# Editing a minibinder against an Ltp-like protein from Actinomycetes

The starting design was a helical minibinder of 72 residues. Its target was a putative host cell surface-exposed lipoprotein from Actinomycetes containing an Ltp-like helix-turn-helix region.

Target sequence, possibly a single domain of the protein: MAPVPSDEPAATTEPKPVETTEPIAEPIPAEETQAPEPPAPAVPAEFTSASIKATSYSQNMHMSKVGLYGQLTSEYGERFSPEAAQYGVDNVQADWNANALAKAKSYQENMAMSPELIREQLTSEYVEQFTPVEADFAIQHLND

Starting design: MRRRLRRRFFRVFSRLPDEVQEHVRLYIRWVKNGAPFDFVERFARAYFKQEGLSPETISILIEMLRFVYEER

The predicted pose of the binder on its target:
């Protein structure tokens, strides 16, 4: 009684060809040829901009990966679409552990925070949003 | 009064270097997310001082952050 992967193709819903006759039905709906070659910006100028900003935030401000996505999408941040922001985050060259460590050193140097308070800020969902592993790495190396 | 603060803020903000503008936007986001305001203020003041902003500019930026905090 194996599941039959060959559920017969004629089964049905071989979707009736979509009717296109609702509008003026040309034999070749103009749509077939209205796919103009997308210009280079169809490889999304917004995505390129998001990548540039992702690089700036990760390298210059040492953001976490999660915080970076939030900054790229936030209405109080860069306001990129979710898709562009995700592209920027996925393509950024970043060392998230090194970013957590750089932030921890900044908190220690500029605000005299104890390691326990620094860990709290690094993992805070309101602030830095580093993972616990990244925060632990930072604290482990803070006093090197 | 609030309208006057917003106008002063935008005038100051528009003249900041891009990286400083990015930090201001980040601090606004932290405030909106629910970060304690005293933390955000201390961090922001340290950064603005490091960047050499005038005390007057810093005061305007912090006042805007406080306004945002009080409205959330």
């Amino acid at each position: 009684m194996a599941p039959v992967p060959s559920d017969e193709p004629a089964a049905t819903t071989e979707p009736k060809p979509v009717e296109t006759t609702e509008p003026i039905a040309e034999p070749i709906p103009a749509e077939e040829t209205q796919a103009p070659e997308p210009p280079a910006p169809a490889v999304p100028a917004e995505f390129t901009s998001a990548s540039i900003k992702a690089t700036s935030y990760s390298q210059n401000m040492h953001m976490s990966k999660v915080g970076l996505y939030g900054q790229l999408t936030s209405e109080y941040g860069e306001r990129f679409s979710p898709e562009a922001a995700q592209y920027g985050v996925d393509n950024v060259q970043a060392d998230w552990n090194a970013n957590a460590l750089a932030k921890a050193k900044s908190y220690q140097e500029n605000m005299a925070m104890s390691p326990e308070l620094i860990r709290e800020q690094l993992t805070s969902e309101y602030v830095e949003q580093f993972t616990p592993v990244e925060a632990d790495f930072a604290i482990q190396h803070l006093n090197d | 009064m609030r309208r006057r603060l917003r106008r002063r803020f935008f005038r100051v903000f528009s003249r900041l270097p891009d990286e400083v503008q990015e930090h201001v936007r980040l601090y606004i986001r932290w405030v909106k997310n629910g970060a304690p305001f005293d933390f955000v203020e201390r961090f922001a003041r340290a950064y603005f001082k490091q960047e050499g902003l005038s005390p007057e500019t810093i005061s305007i930026l912090i006042e805007m952050l406080r306004f945002v905090y009080e409205e959330r």

The binder's second helix supplied most of the interface. At one end, its Glu22 formed a salt bridge with target Lys53, while its Leu26 lay against target Met61, Met63 and Gln71. Further along, binder Arg29 reached the target helix bearing Gly67 and Gln71, and binder Ile28, Trp30, Lys32 and Asn33 met the target loops around Tyr76 and Val127. From the binder's third helix, Phe39 and Phe43 covered target Tyr107 and Met111.

All structures and binding effects described here were predicted by a model, and experiments might show something different.

## 1. E22R and K32A

The predicted effect of E22R with K32A was neutral, leaving the starting design as the baseline, the best design so far. Binder Arg22 gave up the salt bridge to target Lys53 and the hydrogen bond to Ser56, and placed a positive charge near that lysine. Binder Ala32 still touched target Tyr76, and binder Trp30 gained contact with target Glu128. The contacts did not readily explain why the charge reversal was tolerated.

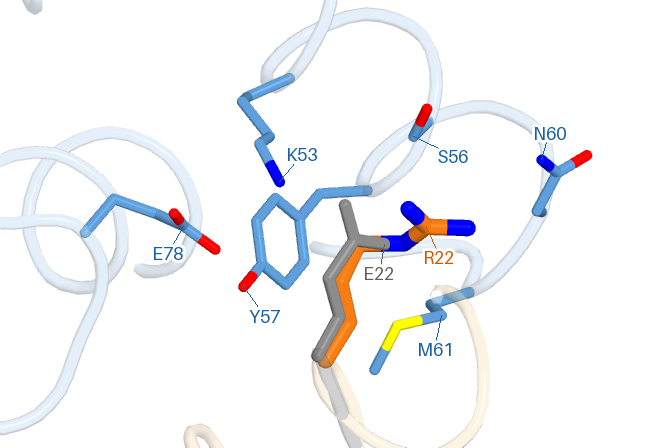
E22R, with the old side chain in gray, the new one in orange, and target Lys53, Ser56, Tyr57 and Glu78 in blue. The close-ups each come from a single predicted structure, whose polar contacts are dashed; the discussion ignores those that don't recur across predictions.

## 2. E22D and Q50R

Together, E22D and Q50R had a positive predicted effect, and both entered the baseline. The binder's shorter Asp22 stayed acidic and rested against target Tyr57 and Met61, though without glutamate's bonds to Lys53 and Ser56. On the third helix, binder Arg50 lay against target Asn110, which glutamine had only grazed. Its longer reach may have helped, but neither edit was tested alone.

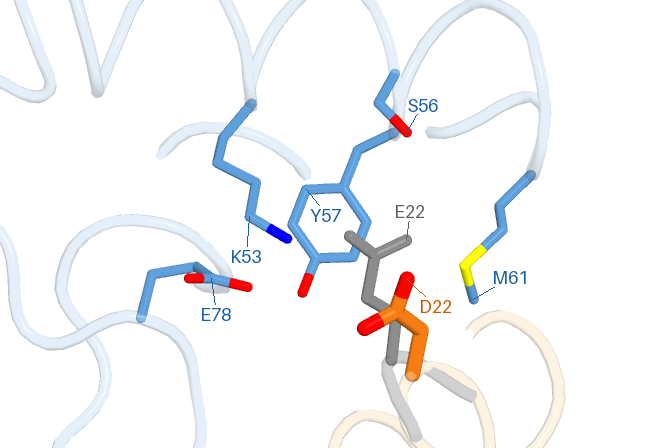
E22D beside target Lys53, Tyr57 and Met61.

## 3. D22L and F39L

Pairing D22L with F39L gave a strongly negative predicted effect. Binder Leu22 kept the contacts with target Tyr57 and Met61, but offered no polar group to nearby Lys53. Binder Leu39 retained target Gln121 while losing Tyr107, Met113 and Val127, and binder Arg25 left target Gly77. Either the missing acid or the missing ring could have been costly, and the baseline stood.

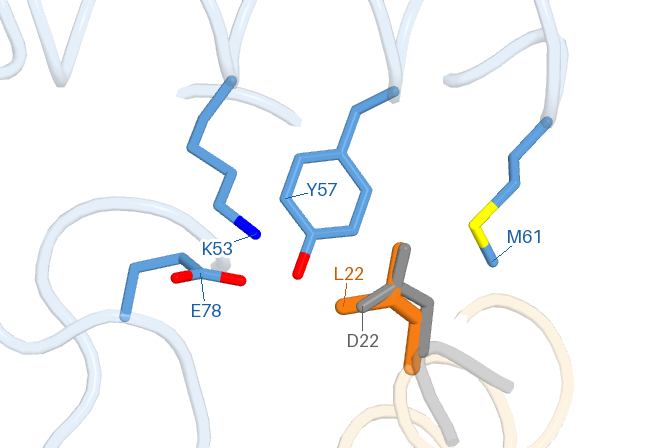
D22L among target Lys53, Tyr57, Met61 and Glu78.

## 4. D22N and R29A

For D22N with R29A, the predicted effect was strongly negative, and neither edit was kept. Binder Arg29 had hydrogen-bonded to the target's Gly67 backbone and Gln71 while lying along Gly70 and Ser74. Alanine scarcely reached Gln71, the binder shifted, and its Leu26 lost target Met63. Binder Asn22 did form a hydrogen bond to target Tyr57, but the shift suggested that an anchor had been removed.

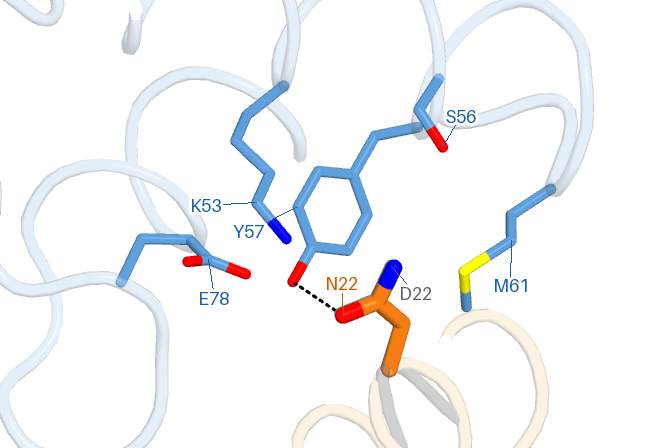
D22N near target Lys53, Ser56 and Tyr57, with the old binder overlaid on the new pose.

## 5. F39R and R50L

F39R and R50L were neutral in their combined predicted effect, so the baseline remained. Binder Arg39 exchanged the aromatic packing of phenylalanine for a salt bridge with target Glu120, and binder Leu50 still met target Asn110. Elsewhere, binder Phe43 picked up target Met113, and binder Asn33 bonded to the backbone of target Tyr126. These gains may have balanced the loss of the ring.

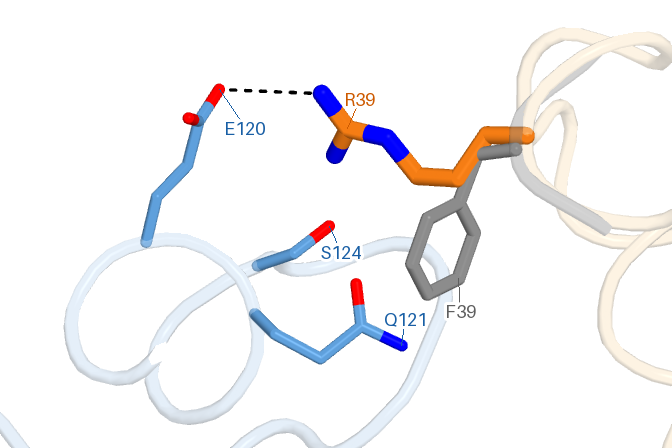
F39R with target Glu120, Gln121 and Ser124, the old binder superimposed on the new pose.

## 6. R29Q and G34L

A large negative predicted effect followed R29Q and G34L, and the variant was dropped. Binder Gln29 still touched target Gly70 and Gln71, but the hydrogen bonds to Gly67 and Gln71 disappeared, as did contact between binder Leu26 and target Met63. Leu34, in a binder loop, settled against target Tyr126. Glutamine, shorter and uncharged, was probably a poor substitute for arginine here.

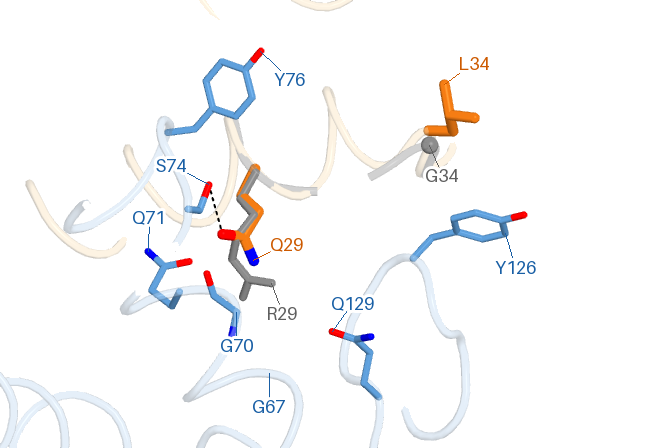
R29Q and G34L with target Gly67, Gly70, Gln71 and Tyr126.

## 7. D22H and F39I

The variant carrying D22H and F39I had a negative predicted effect and was set aside. Binder His22 hydrogen-bonded to target Lys53 and Ser56, whereas binder Ile39 lost the phenylalanine's packing and only brushed target Gln121. New hydrogen bonds thus did not ensure a gain. Replacing the aspartate, or placing a beta-branched residue in a helix, may have outweighed them.

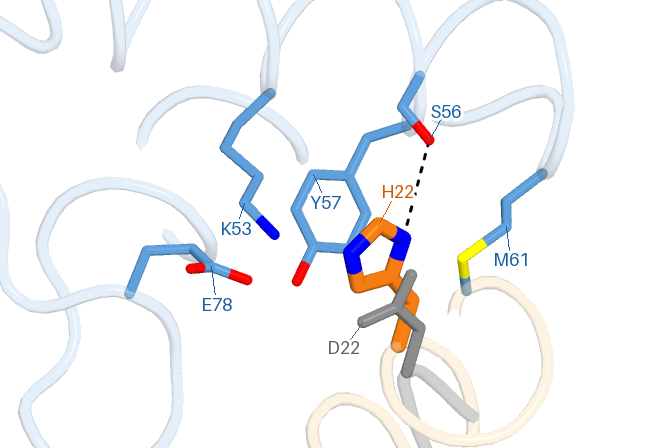
D22H next to target Lys53, Ser56, Tyr57 and Met61.

## 8. R25K and F39L

With R25K and F39L, the predicted effect was positive, and this variant became the baseline. Binder Lys25 kept contact with target Gly77 and formed a salt bridge to Glu78, which Arg25 had made at the start but since lost. Binder Leu39 touched the target only lightly, while binder Phe43 gained target Met113 and binder Trp30 gained target Glu128. Because variant 3 also contained F39L, D22L now looked the likelier cause of that earlier loss.

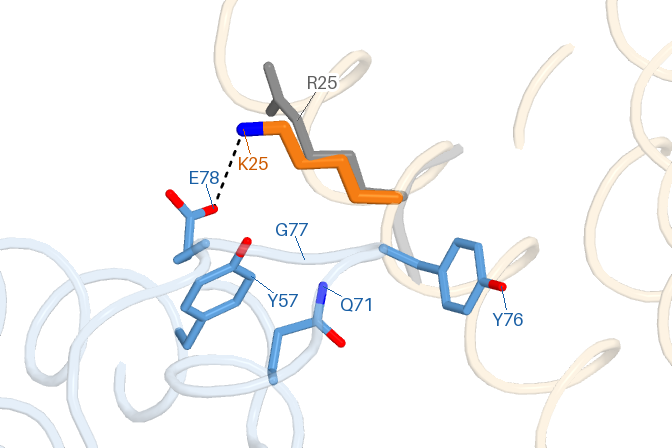
R25K facing target Tyr76, Gly77 and Glu78.

## 9. R29E and W30Y

R29E plus W30Y produced a strongly negative predicted effect, and the baseline held. Binder Glu29 hydrogen-bonded to target Ser74 but lost Gly67, Gly70 and Gln71. A carboxylate cannot donate a hydrogen bond to a backbone carbonyl as arginine can, which plausibly mattered. Binder Tyr30 traded tryptophan's bond to the target Val127 backbone for a bond to Glu128.

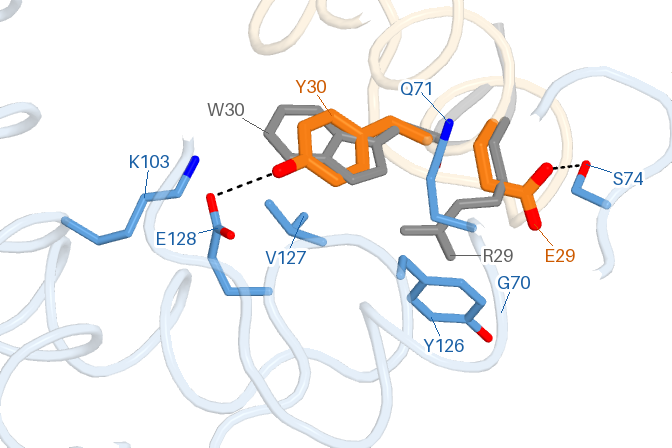
R29E and W30Y with target Gln71, Ser74, Val127 and Glu128.

## 10. R29H and K32Q

The predicted effect of R29H and K32Q was large and negative, so both were discarded. Binder His29 lay against target Gly70 and Ser74 but seemed too short to reproduce the bonds to Gly67 and Gln71. Binder Gln32 preserved the contact with target Tyr76, making position 29 the more probable source of the loss.

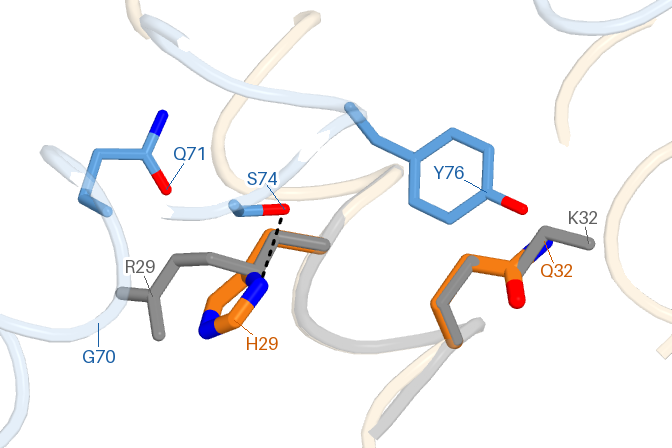
R29H and K32Q near target Gly70, Gln71, Ser74 and Tyr76, with the old binder aligned to the new pose.

## 11. R29K and R50V

Combining R29K with R50V had a negative predicted effect and left the baseline in place. Binder Lys29 preserved the hydrogen bonds to the target's Gly67 backbone and Gln71, but no longer lay against Gly70. Binder Val50 still met target Asn110. Arginine's flat guanidinium group may have fitted this surface better than lysine's amine, although the valine could also have contributed.

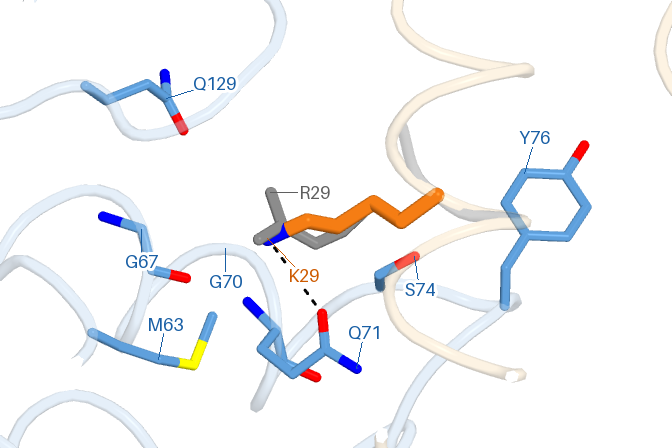
R29K among target Met63, Gly67, Gly70, Gln71 and Ser74.

## 12. D22A and R29K

When D22A accompanied R29K, the predicted effect was strongly negative, and neither was retained. Binder Lys29 behaved as before. Binder Ala22 still touched target Tyr57 and Met61, but lacked the salt bridge to target Lys53 that Asp22 made in this baseline. The steeper fall than in variant 11 suggested that the aspartate was useful, though the variants also differed at position 50.

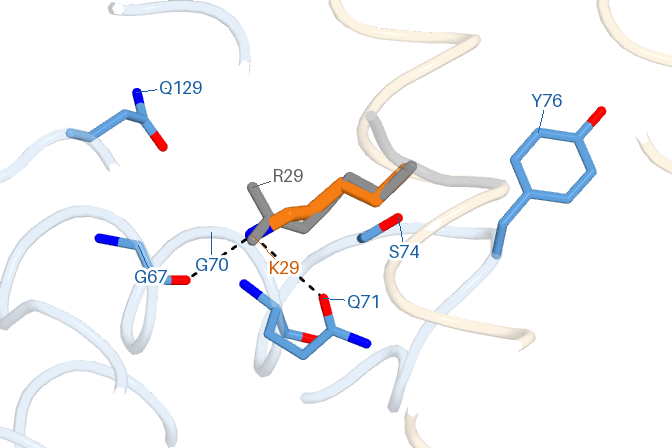
R29K with target Gly67, Gly70, Gln71 and Ser74.

## 13. I28L and A46N

I28L and A46N brought a positive predicted effect and were carried into the baseline. Binder Ala46 had hardly reached target Met111, whereas Asn46 rested against it and hydrogen-bonded to the backbone of target Asn110. Binder Leu28 kept the contact with target Tyr76, now joined by Val68 from the binder's fourth helix, and binder Arg29 added a hydrogen bond to target Gln129. The benefit could have come from either site or both.

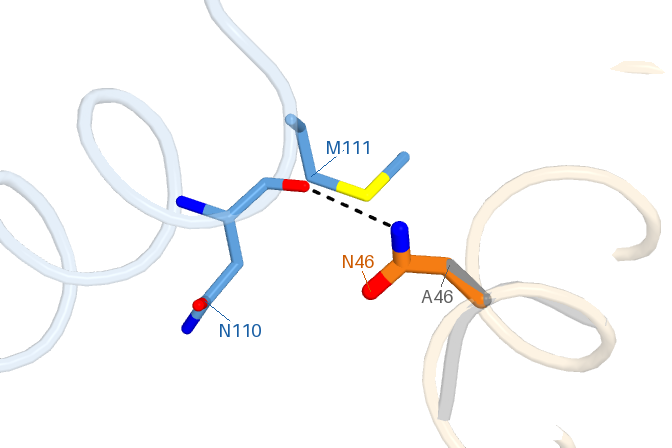
A46N beside target Asn110 and Met111, with the old binder overlaid on the new pose.

## 14. D22F and R29N

D22F with R29N was strongly negative in predicted effect and was not adopted. Binder Phe22 spread across target Tyr57, Met61, Met63 and Gln71 but had no salt bridge to Lys53. Binder Leu26 lost those methionines, perhaps displaced by the ring. Binder Asn29 bonded to target Ser74, leaving the rest of arginine's network unmade.

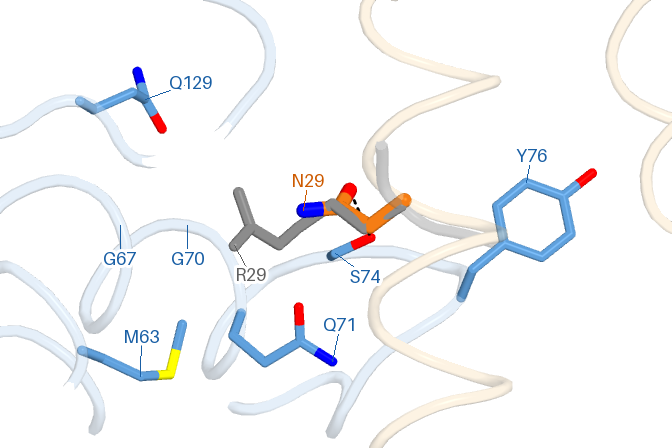
R29N near target Gly67, Gln71, Ser74 and Gln129.

## 15. R29T and N46F

For R29T and N46F, the predicted effect came out negative, and the baseline was unchanged. Binder Thr29 hydrogen-bonded to target Gln71 and Ser74 but missed Gly67, Gly70 and Gln129. Binder Phe46 covered target Asn110 and Met111 without asparagine's backbone bond. The threonine's bonds or the added ring may have softened the loss compared with most other Arg29 replacements.

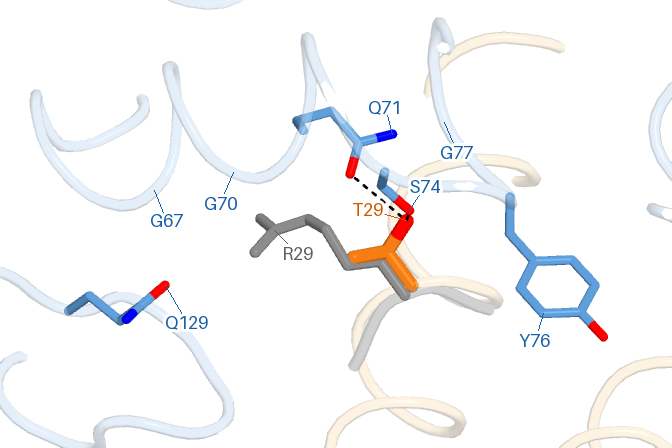
R29T with target Gly67, Gly70, Gln71, Ser74 and Gln129.

## 16. W30Y and K49H

W30Y and K49H had a neutral predicted effect and were not carried forward. Binder Tyr30 stayed against target Val127 and again swapped the backbone hydrogen bond for a bond to target Glu128. Binder position 49 made no lasting target contact with either side chain. This tolerance of tyrosine pointed to R29E as the main liability in variant 9.

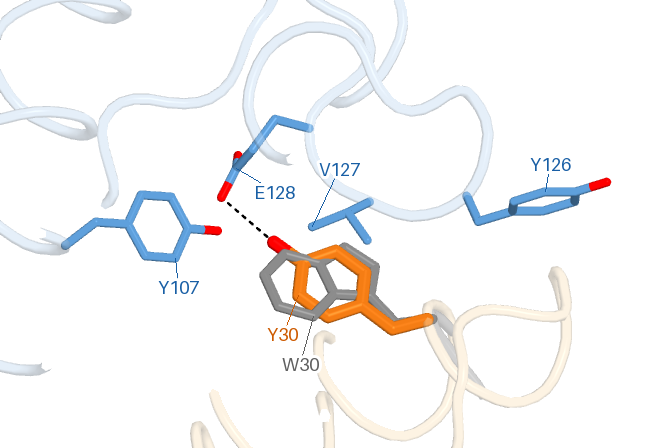
W30Y alongside target Tyr107, Tyr126, Val127 and Glu128.

## 17. R15G and G34N

The predicted effect of R15G with G34N was negligible, so the baseline stayed. Arg15, on the binder's first helix, had only skimmed target Val4, and glycine made no persistent contact. Binder Asn34 gained contact with target Tyr126 as binder Asn33 lost it, apparently an even trade.

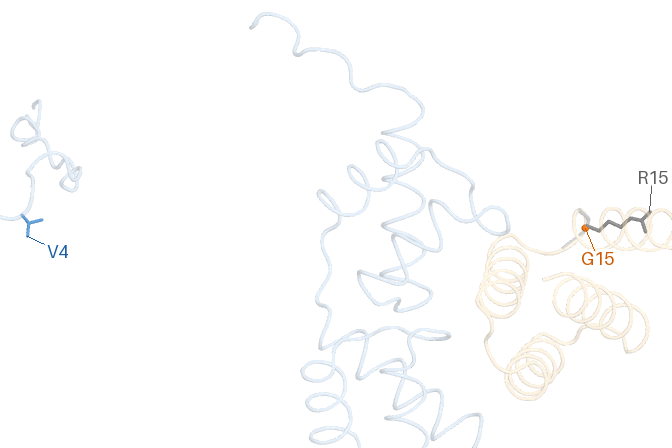
R15G near target Val4.

## The final design and what the target favored

The best design overall was variant 13: MRRRLRRRFFRVFSRLPDEVQDHVKLYLRWVKNGAPFDLVERFARNYFKREGLSPETISILIEMLRFVYEER

It carried E22D, R25K, I28L, F39L, A46N and Q50R. Relative to the start, their combined predicted effect was strongly positive, and the interface was modelled with confidence.

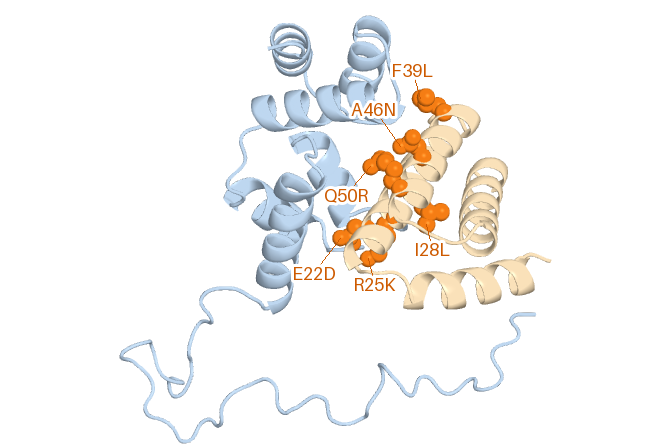
The whole final complex, with the target in pale blue, the binder in pale orange and side chains changed from the start as orange spheres.

Above all, the predictions favored arginine at binder position 29, with the length and hydrogen-bond donors to engage the target's Gly67 backbone, Gln71 and Gln129. Every variant replacing it fared worse, although each carried a second edit. Nearby, the favored design paired binder Asp22 with target Lys53 and binder Lys25 with target Glu78. Nonpolar side chains filled out the interface, with binder Leu26 on target Met61 and Met63, and binder Leu28 and Val68 on target Tyr76. At binder position 30, either tryptophan or tyrosine appeared to suit the target's Val127 loop.

On the third helix, the favored arrangement placed binder Phe43 over target Tyr107, Met111 and Met113, with binder Asn46 bonded to the target Asn110 backbone. Binder positions 32, 39 and 50 seemed more permissive. The predictions argued against hydrophobic replacements for binder Asp22 and, most consistently, against shortening binder Arg29 or removing or reversing its charge.